The target is a muconolactone isomerase domain-containing protein from Bacteroidota.

Target sequence: MQRIHVSIKLSPEGMAHIRATPELQKAEKDYVDRWKEEGLLESFYISTDRTGAILVFAGVDEARTRELIGTLPYFPYMSMVEYVDLVKQF

Starting minibinder: SKPLTPEEKKFRRKMVRAHQGHVRAIIKARAKKKGRPLSKEEIKKIRDEYNKPFFKQLDKFFKSLQQ

Co-folded model of the target and the binder:
């Protein structure tokens, strides 16, 4: 089963907008919750300073993962996104 | 810059459609909070606010695929 590690950082301006916008926060949470329920999102971490996230997708390749990330409500505010193909060791 | 492939065009349309849905949800939430429908000017302001960063990031994303 293929796994893709996604590392995200949000811009400071984007973070300020997100913090001020509860409906945007809910929309993002709904996407992440749905992906968890569908089995697409295996792991989800938010950095302690809340400026970034790490996601591990399962059962999808990098091209599909890029599509999924591009549909997120927070997409316009992502200053950095990195994708790494993974092999689960244990 | 190169023209997008048919597959890239389809993906771009999916991203734009998803974004438009998010903006509609924001408009609806603000109308509910105000207790009235938003004016055309208020809706335009919201669309302008959300579209600018979205299309900037969208252009950056597709440019990176072509390089």
């Amino acid at each position: 089963m293929q796994r893709i590690h996604v590392s995200i950082k949000l811009s400071p301006e984007g973070m300020a907008h997100i913090r001020a916008t509860p409906e945007l926060q809910k929309a993002e949470k709904d996407y992440v919750d749905r992906w968890k329920e569908e089995g697409l999102l295996e792991s989800f971490y938010i950095s302690t300073d809340r400026t970034g996230a790490i996601l591990v997708f399962a059962g999808v390749d990098e091209a599909r993962t890029r599509e999924l990330i591009g549909t997120l409500p927070y997409f316009p505010y992502m200053s950095m996104v990195e994708y790494v193909d993974l092999v689960k060791q244990f | 810059s190169k023209p997008l492939t048919p597959e890239e065009k389809k993906f771009r349309r999916k991203m734009v459609r998803a974004h438009q849905g998010h903006v509609r949800a924001i408009i609806k939430a603000r109308a509910k909070k105000k207790g009235r429908p938003l004016s055309k000017e208020e809706i335009k302001k919201i669309r302008d606010e959300y579209n600018k960063p979205f299309f900037k990031q969208l252009d950056k994303f597709f440019k990176s695929l072509q390089q």

All structures and changes in binding described here are computed predictions, and none has been confirmed by measurement.

Trial 1 makes A18N, Y50L and Q66N in the starting binder. A18, in helix 1, rests on target T71. In helix 2, Y50 lies against target H17 and hydrogen-bonds to it, while Q66 has no steady partner. For this variant, the predicted affinity declines. No reliable bound structure emerges, and the three effects cannot be separated.

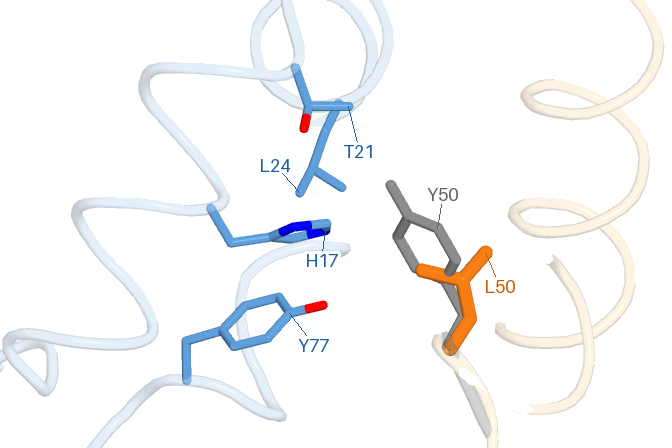
Y50L laid onto the earlier design's pose, with the old side chain gray, the new one orange, and target H17, T21, L24 and Y77 blue. The close-ups each come from a single predicted structure, whose polar contacts are dashed; the text follows the consensus of the predictions, so the two can differ.

Trial 2 combines F11N, A18T and A29K in helix 1, where the original residues touch target E67, T71 and E23, respectively. With these mutations, the binder is predicted to hold the target more loosely. Its placement is uncertain, but making three nonpolar contact residues polar may raise the cost of burying them.

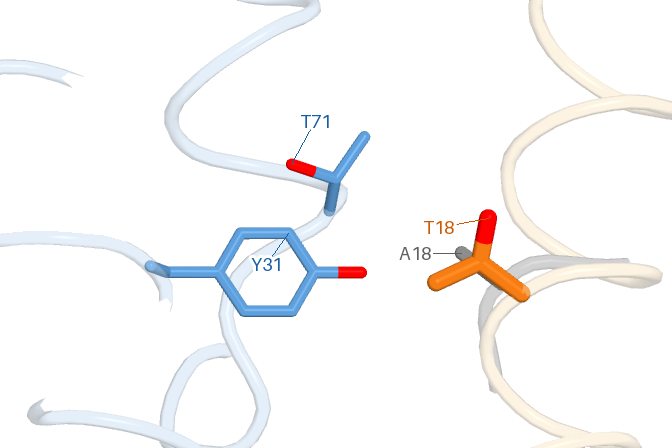
A18T with target Y31 and T71.

Trial 3 tests Y50L alone, replacing the tyrosine that hydrogen-bonds to target H17. In silico, affinity declines relative to the running best, which is still the starting design. The new contacts are unresolved. Leucine has neither a ring nor a polar group, and either loss could matter beside a histidine.

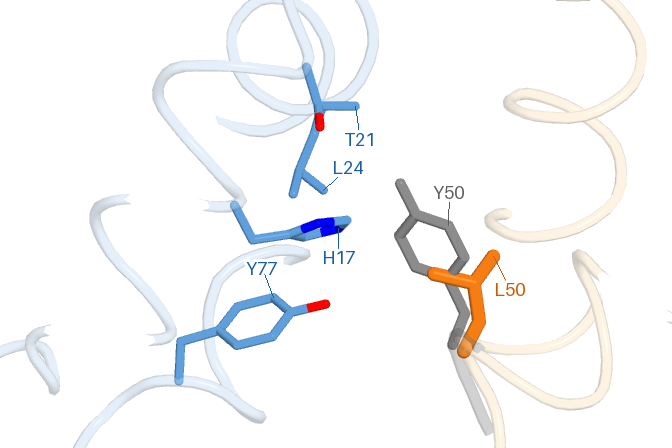
Y50L overlaid on the earlier pose, with target H17, T21, L24 and Y77.

Trial 4 makes Q57H in helix 2. Q57 lies against target F75 and P76 and hydrogen-bonds to the backbone of target M78. When it comes to Q57H, predicted binding gets worse. There is no dependable pose, though a rigid imidazole may be unable to reach the backbone as glutamine's flexible amide does.

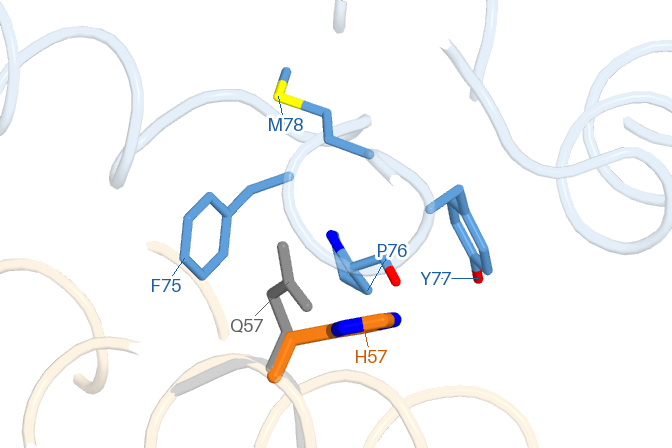
Q57H overlaid on the earlier pose, with target F75, P76, Y77 and M78.

Trial 5 makes Y50E, exchanging the ring against target H17 for a carboxylate. For the Y50E variant, the predicted affinity improves greatly, and it becomes the running best. E50 keeps both the packing and the hydrogen bond with H17 and adds a hydrogen bond to target Y77. Bridging these two side chains plausibly steadies helix 2. Elsewhere, binder F11 gains contact with target R66.

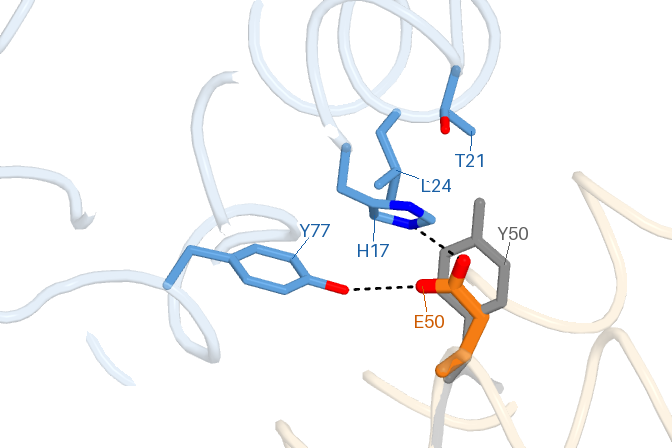
Y50E with target H17, T21, L24 and Y77.

Trial 6 makes E50F, replacing the glutamate that bonds to target H17 and Y77. This binder is predicted to hold the target far more loosely than the running best. It cannot be placed with confidence. A phenyl ring cannot make those hydrogen bonds, and in this background nothing appears to compensate.

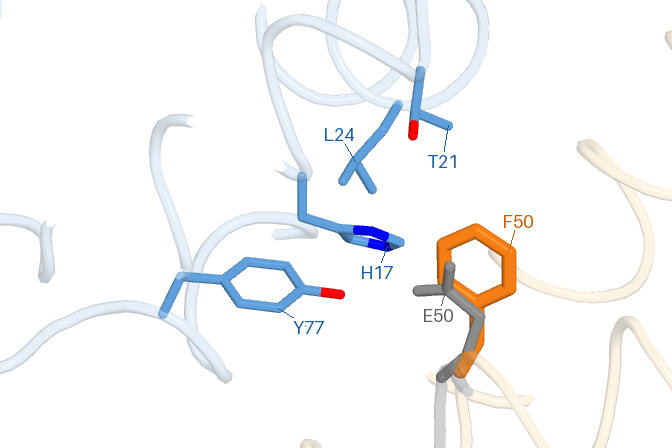
E50F with target H17, T21, L24 and Y77.

Trial 7 pairs A29L with Q57N. A29 touches target E23, while Q57 meets target F75, P76 and the M78 backbone. In silico, affinity falls far below that of the running best. No trustworthy complex results. Asparagine may be too short for the backbone hydrogen bond, but the pair does not isolate that effect.

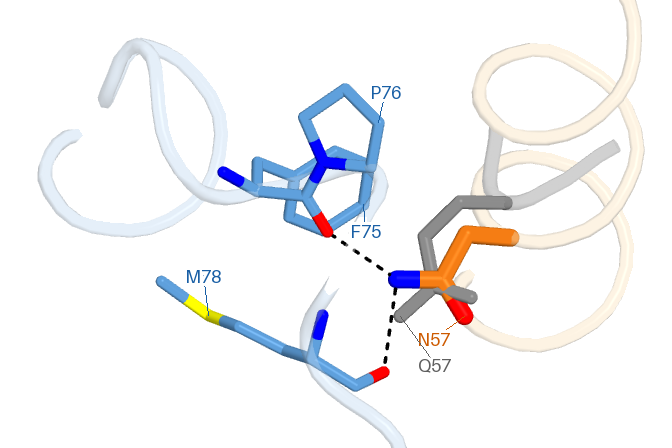
Q57N with target F75, P76 and M78.

Trial 8 makes E50A, trimming the side chain that links target H17 and Y77 to a methyl group. As for E50A, predicted binding gets much worse. The bound arrangement is unclear, but alanine presumably offers too little here, with no side-chain hydrogen bonds and little surface for packing.

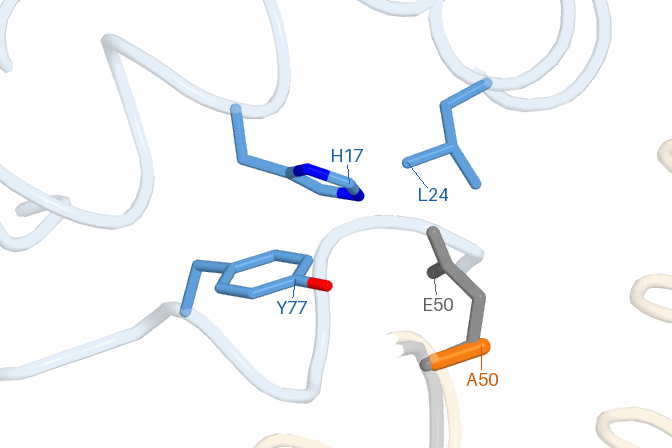
E50A overlaid on the earlier pose, with target H17, L24 and Y77.

Trial 9 makes H22M in helix 1. In the running best, H22 sits against target Y31 and P73 and hydrogen-bonds to the backbone of target T71. For the H22M variant, the predicted affinity declines. M22 keeps P73 and reaches target L24, but loses Y31 and the hydrogen bond. A flexible nonpolar chain seems an incomplete substitute for a ring that both packs and bonds to the target loop.

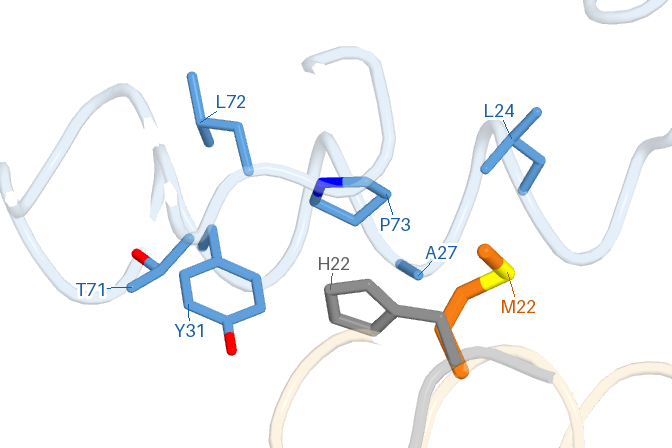
H22M with target L24, A27, Y31, T71, L72 and P73.

Trial 10 combines Q57I and L65D in helix 2. Q57 contacts target F75, P76 and the M78 backbone, whereas L65 only grazes target R66. With this pair, the binder is expected to bind far more loosely. I57 still meets F75 and P76 but makes no hydrogen bond, and D65 finds no lasting partner. The missing bond is a likely cause, though the aspartate could also destabilize the helix.

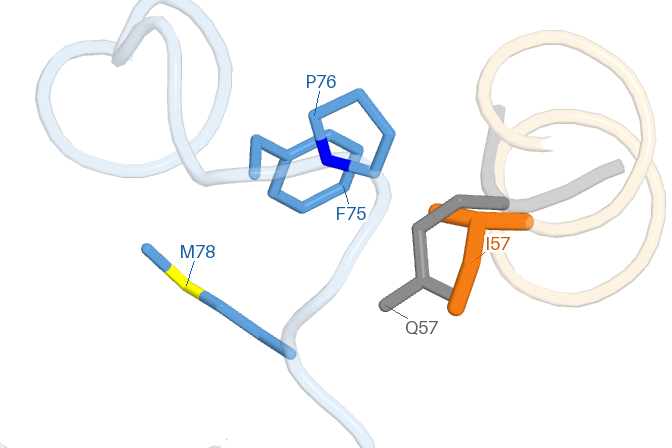
Q57I with target F75, P76 and M78.

Trial 11 brings together F11L, A29L and E50F. F11 touches target R66 and E67, A29 touches target E23, and E50 bonds to target H17 and Y77. In silico, affinity improves greatly over the running best, and all three mutations are carried forward. L11 keeps E67, L29 keeps E23, and F50 lies against H17 and target T21, trading hydrogen bonds for aromatic packing. E50F alone is strongly unfavorable in trial 6, so its fit apparently depends on one or both helix 1 mutations. The contacts do not explain how.

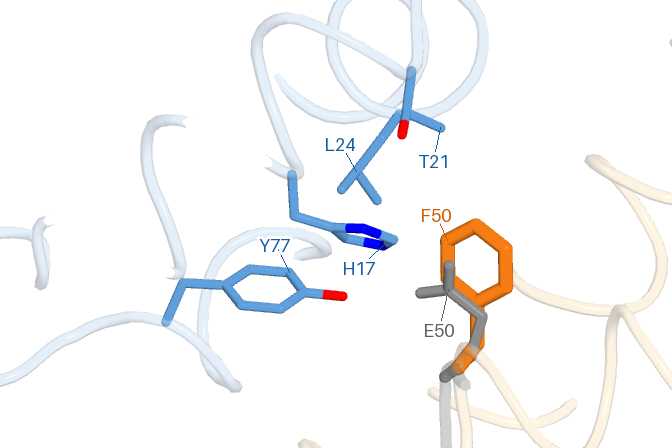
E50F with target H17, T21, L24 and Y77.

Trial 12 makes R30F, L58D and L65M. R30, in helix 1, forms a salt bridge with target E23, while L58 and L65 brush target F75 and R66, respectively. When it comes to this set, predicted binding gets much worse. F30 touches E23 without pairing its charge, D58 and M65 remain marginal contacts, and binder F50 loses target T21. The lost salt bridge and a carboxylate beside nonpolar F75 could both contribute.

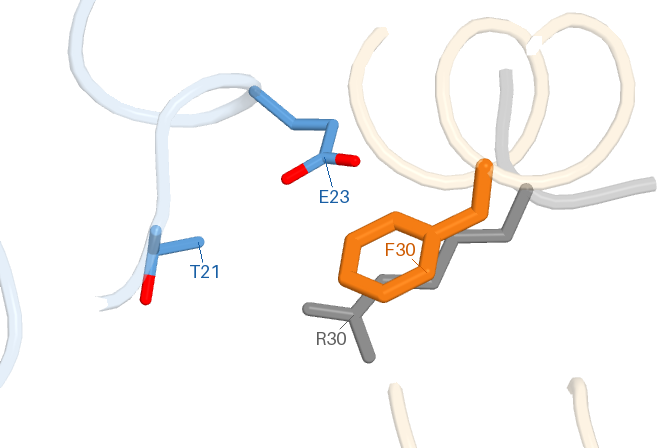
R30F with target T21 and E23.

Trial 13 combines M15L, H22Y and Q57L. M15, in helix 1, rests on target G70 and F75, and H22 and Q57 hydrogen-bond to the target backbone at T71 and M78. For this variant, the predicted affinity declines sharply. No convincing pose is found. Leucine cannot make glutamine's bond and tyrosine may be too large for histidine's site, but no single mutation can be blamed.

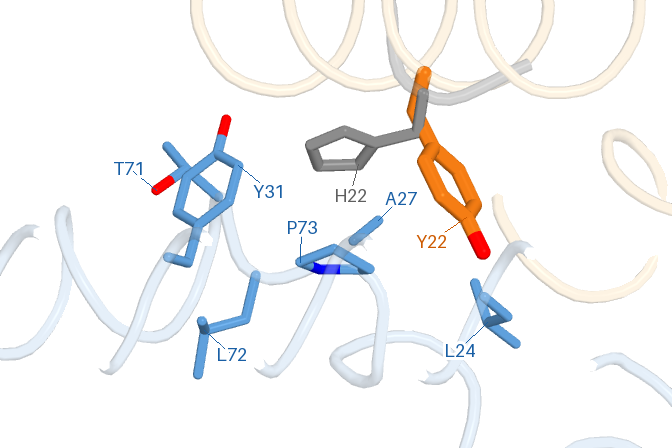
H22Y overlaid on the earlier pose, with target L24, A27, Y31, T71, L72 and P73.

Trial 14 pairs M15R with K60S. M15 covers target G70 and F75, while K60, in helix 2, scarcely reaches target S79. This binder is predicted to hold the target far more loosely. Its contacts cannot be assigned. Putting a charge on a nonpolar patch seems the likelier cause, although serine may also weaken the helix.

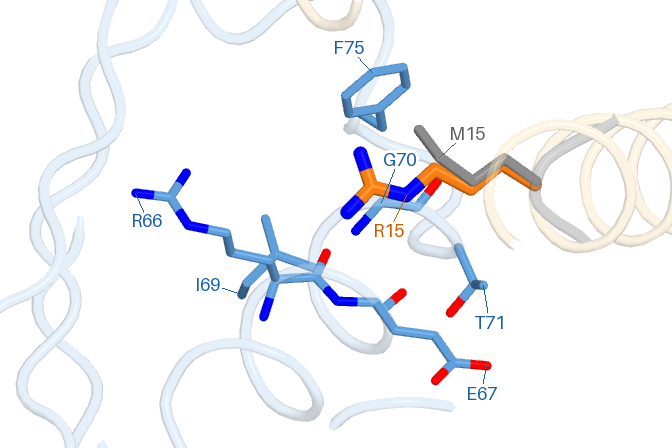
M15R overlaid on the earlier pose, with target R66, E67, I69, G70, T71 and F75.

Trial 15 makes L29V and F61L. L29 touches target E23, and F61, in helix 2, touches target F75. In silico, affinity improves over the running best, and both mutations are kept. V29 and L61 retain the same partners, while binder E49 stops packing against target H17. The smaller side chains may let the helices settle more comfortably, but the contacts reveal no clear cause.

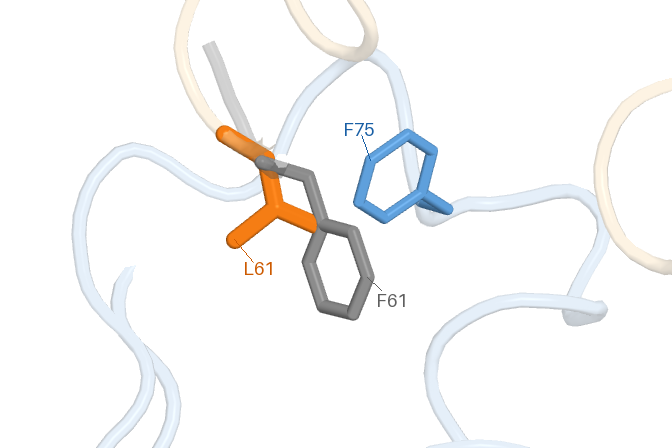
F61L with target F75.

Trial 16 combines L11K and Q57I. L11 lies against target E67, and Q57 still meets target F75, P76 and the M78 backbone. As for this pair, predicted binding gets much worse. With no reliable pose, there is no evidence that the lysine pairs with E67. The result again fits a need for glutamine's hydrogen bond, although Q57I is not isolated here either.

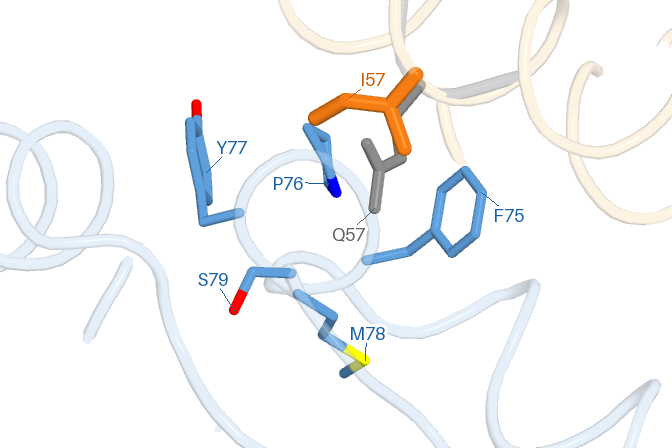
Q57I overlaid on the earlier pose, with target F75, P76, Y77, M78 and S79.

Trial 17 makes F50N, replacing the ring that lies against target H17 and T21. For the F50N variant, the predicted affinity declines steeply. The complex is too uncertain to read. Asparagine probably lacks both the surface of phenylalanine and the reach and charge of glutamate, so polarity alone seems insufficient.

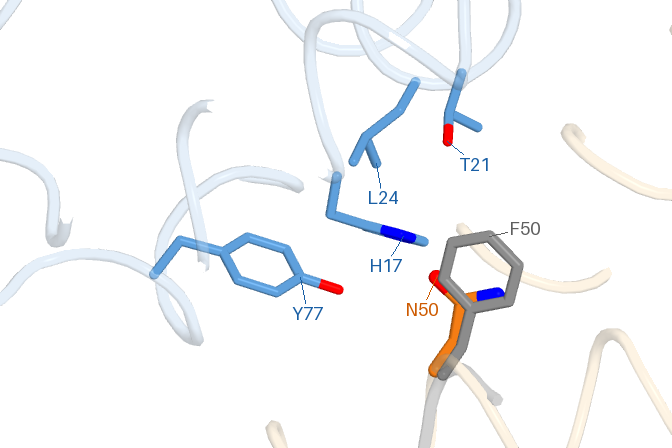
F50N with target H17, T21, L24 and Y77.

Trial 18 makes M15A, shortening the side chain that rests on target G70 and F75. With M15A, the binder is predicted to bind far more loosely. It has no well-defined position on the target. Since alanine suits a helix, lost packing is a likelier explanation than damage to the binder's fold.

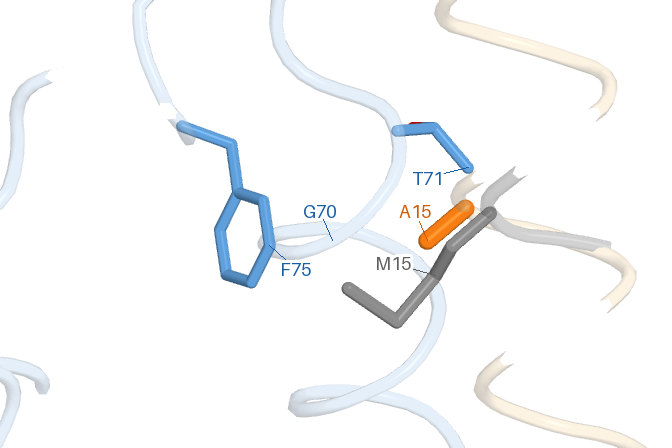
M15A with target G70, T71 and F75.

The best design overall is the trial 15 variant. It differs from the start by F11L, A29V, Y50F and F61L, has a confidently modelled interface, and is predicted to bind far more tightly.

Final sequence: SKPLTPEEKKLRRKMVRAHQGHVRAIIKVRAKKKGRPLSKEEIKKIRDEFNKPFFKQLDKLFKSLQQ

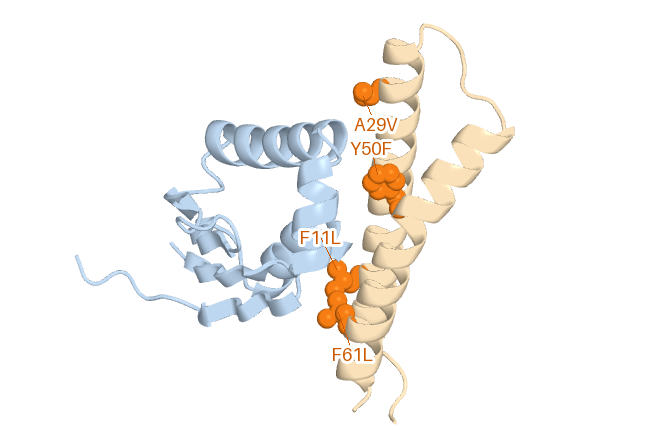
The whole final complex, with the target pale blue, the binder pale orange, and side chains that differ from the start as orange spheres.

The predictions favor a binder that surrounds target F75 with nonpolar side chains, here M15, F54, L58 and L61. Position 15 has the most direct support and appears to need a long, uncharged residue, while leucine is enough at 61. Around this patch, they favor histidine at binder position 22 and glutamine at 57, each combining packing with a hydrogen bond to the target backbone.

The target's acidic residues are met by both charge and packing: binder K14 and L11 at target E67, and binder R30 and V29 at target E23. A small alanine at binder position 18 sits on target T71. None of these positions is tested alone, so these preferences are tentative. Binder position 50, facing target H17, depends on context: glutamate is favored alongside binder F11 and A29, but the best designs use phenylalanine with leucine at 11 and leucine or valine at 29.

The predictions argue against shortening M15, replacing H22 or Q57, and placing leucine, alanine or asparagine at 50. On the weaker evidence of combined mutations, they also disfavor giving up the R30 salt bridge or putting polar or charged residues at binder positions 11, 15, 18, 29 and 58.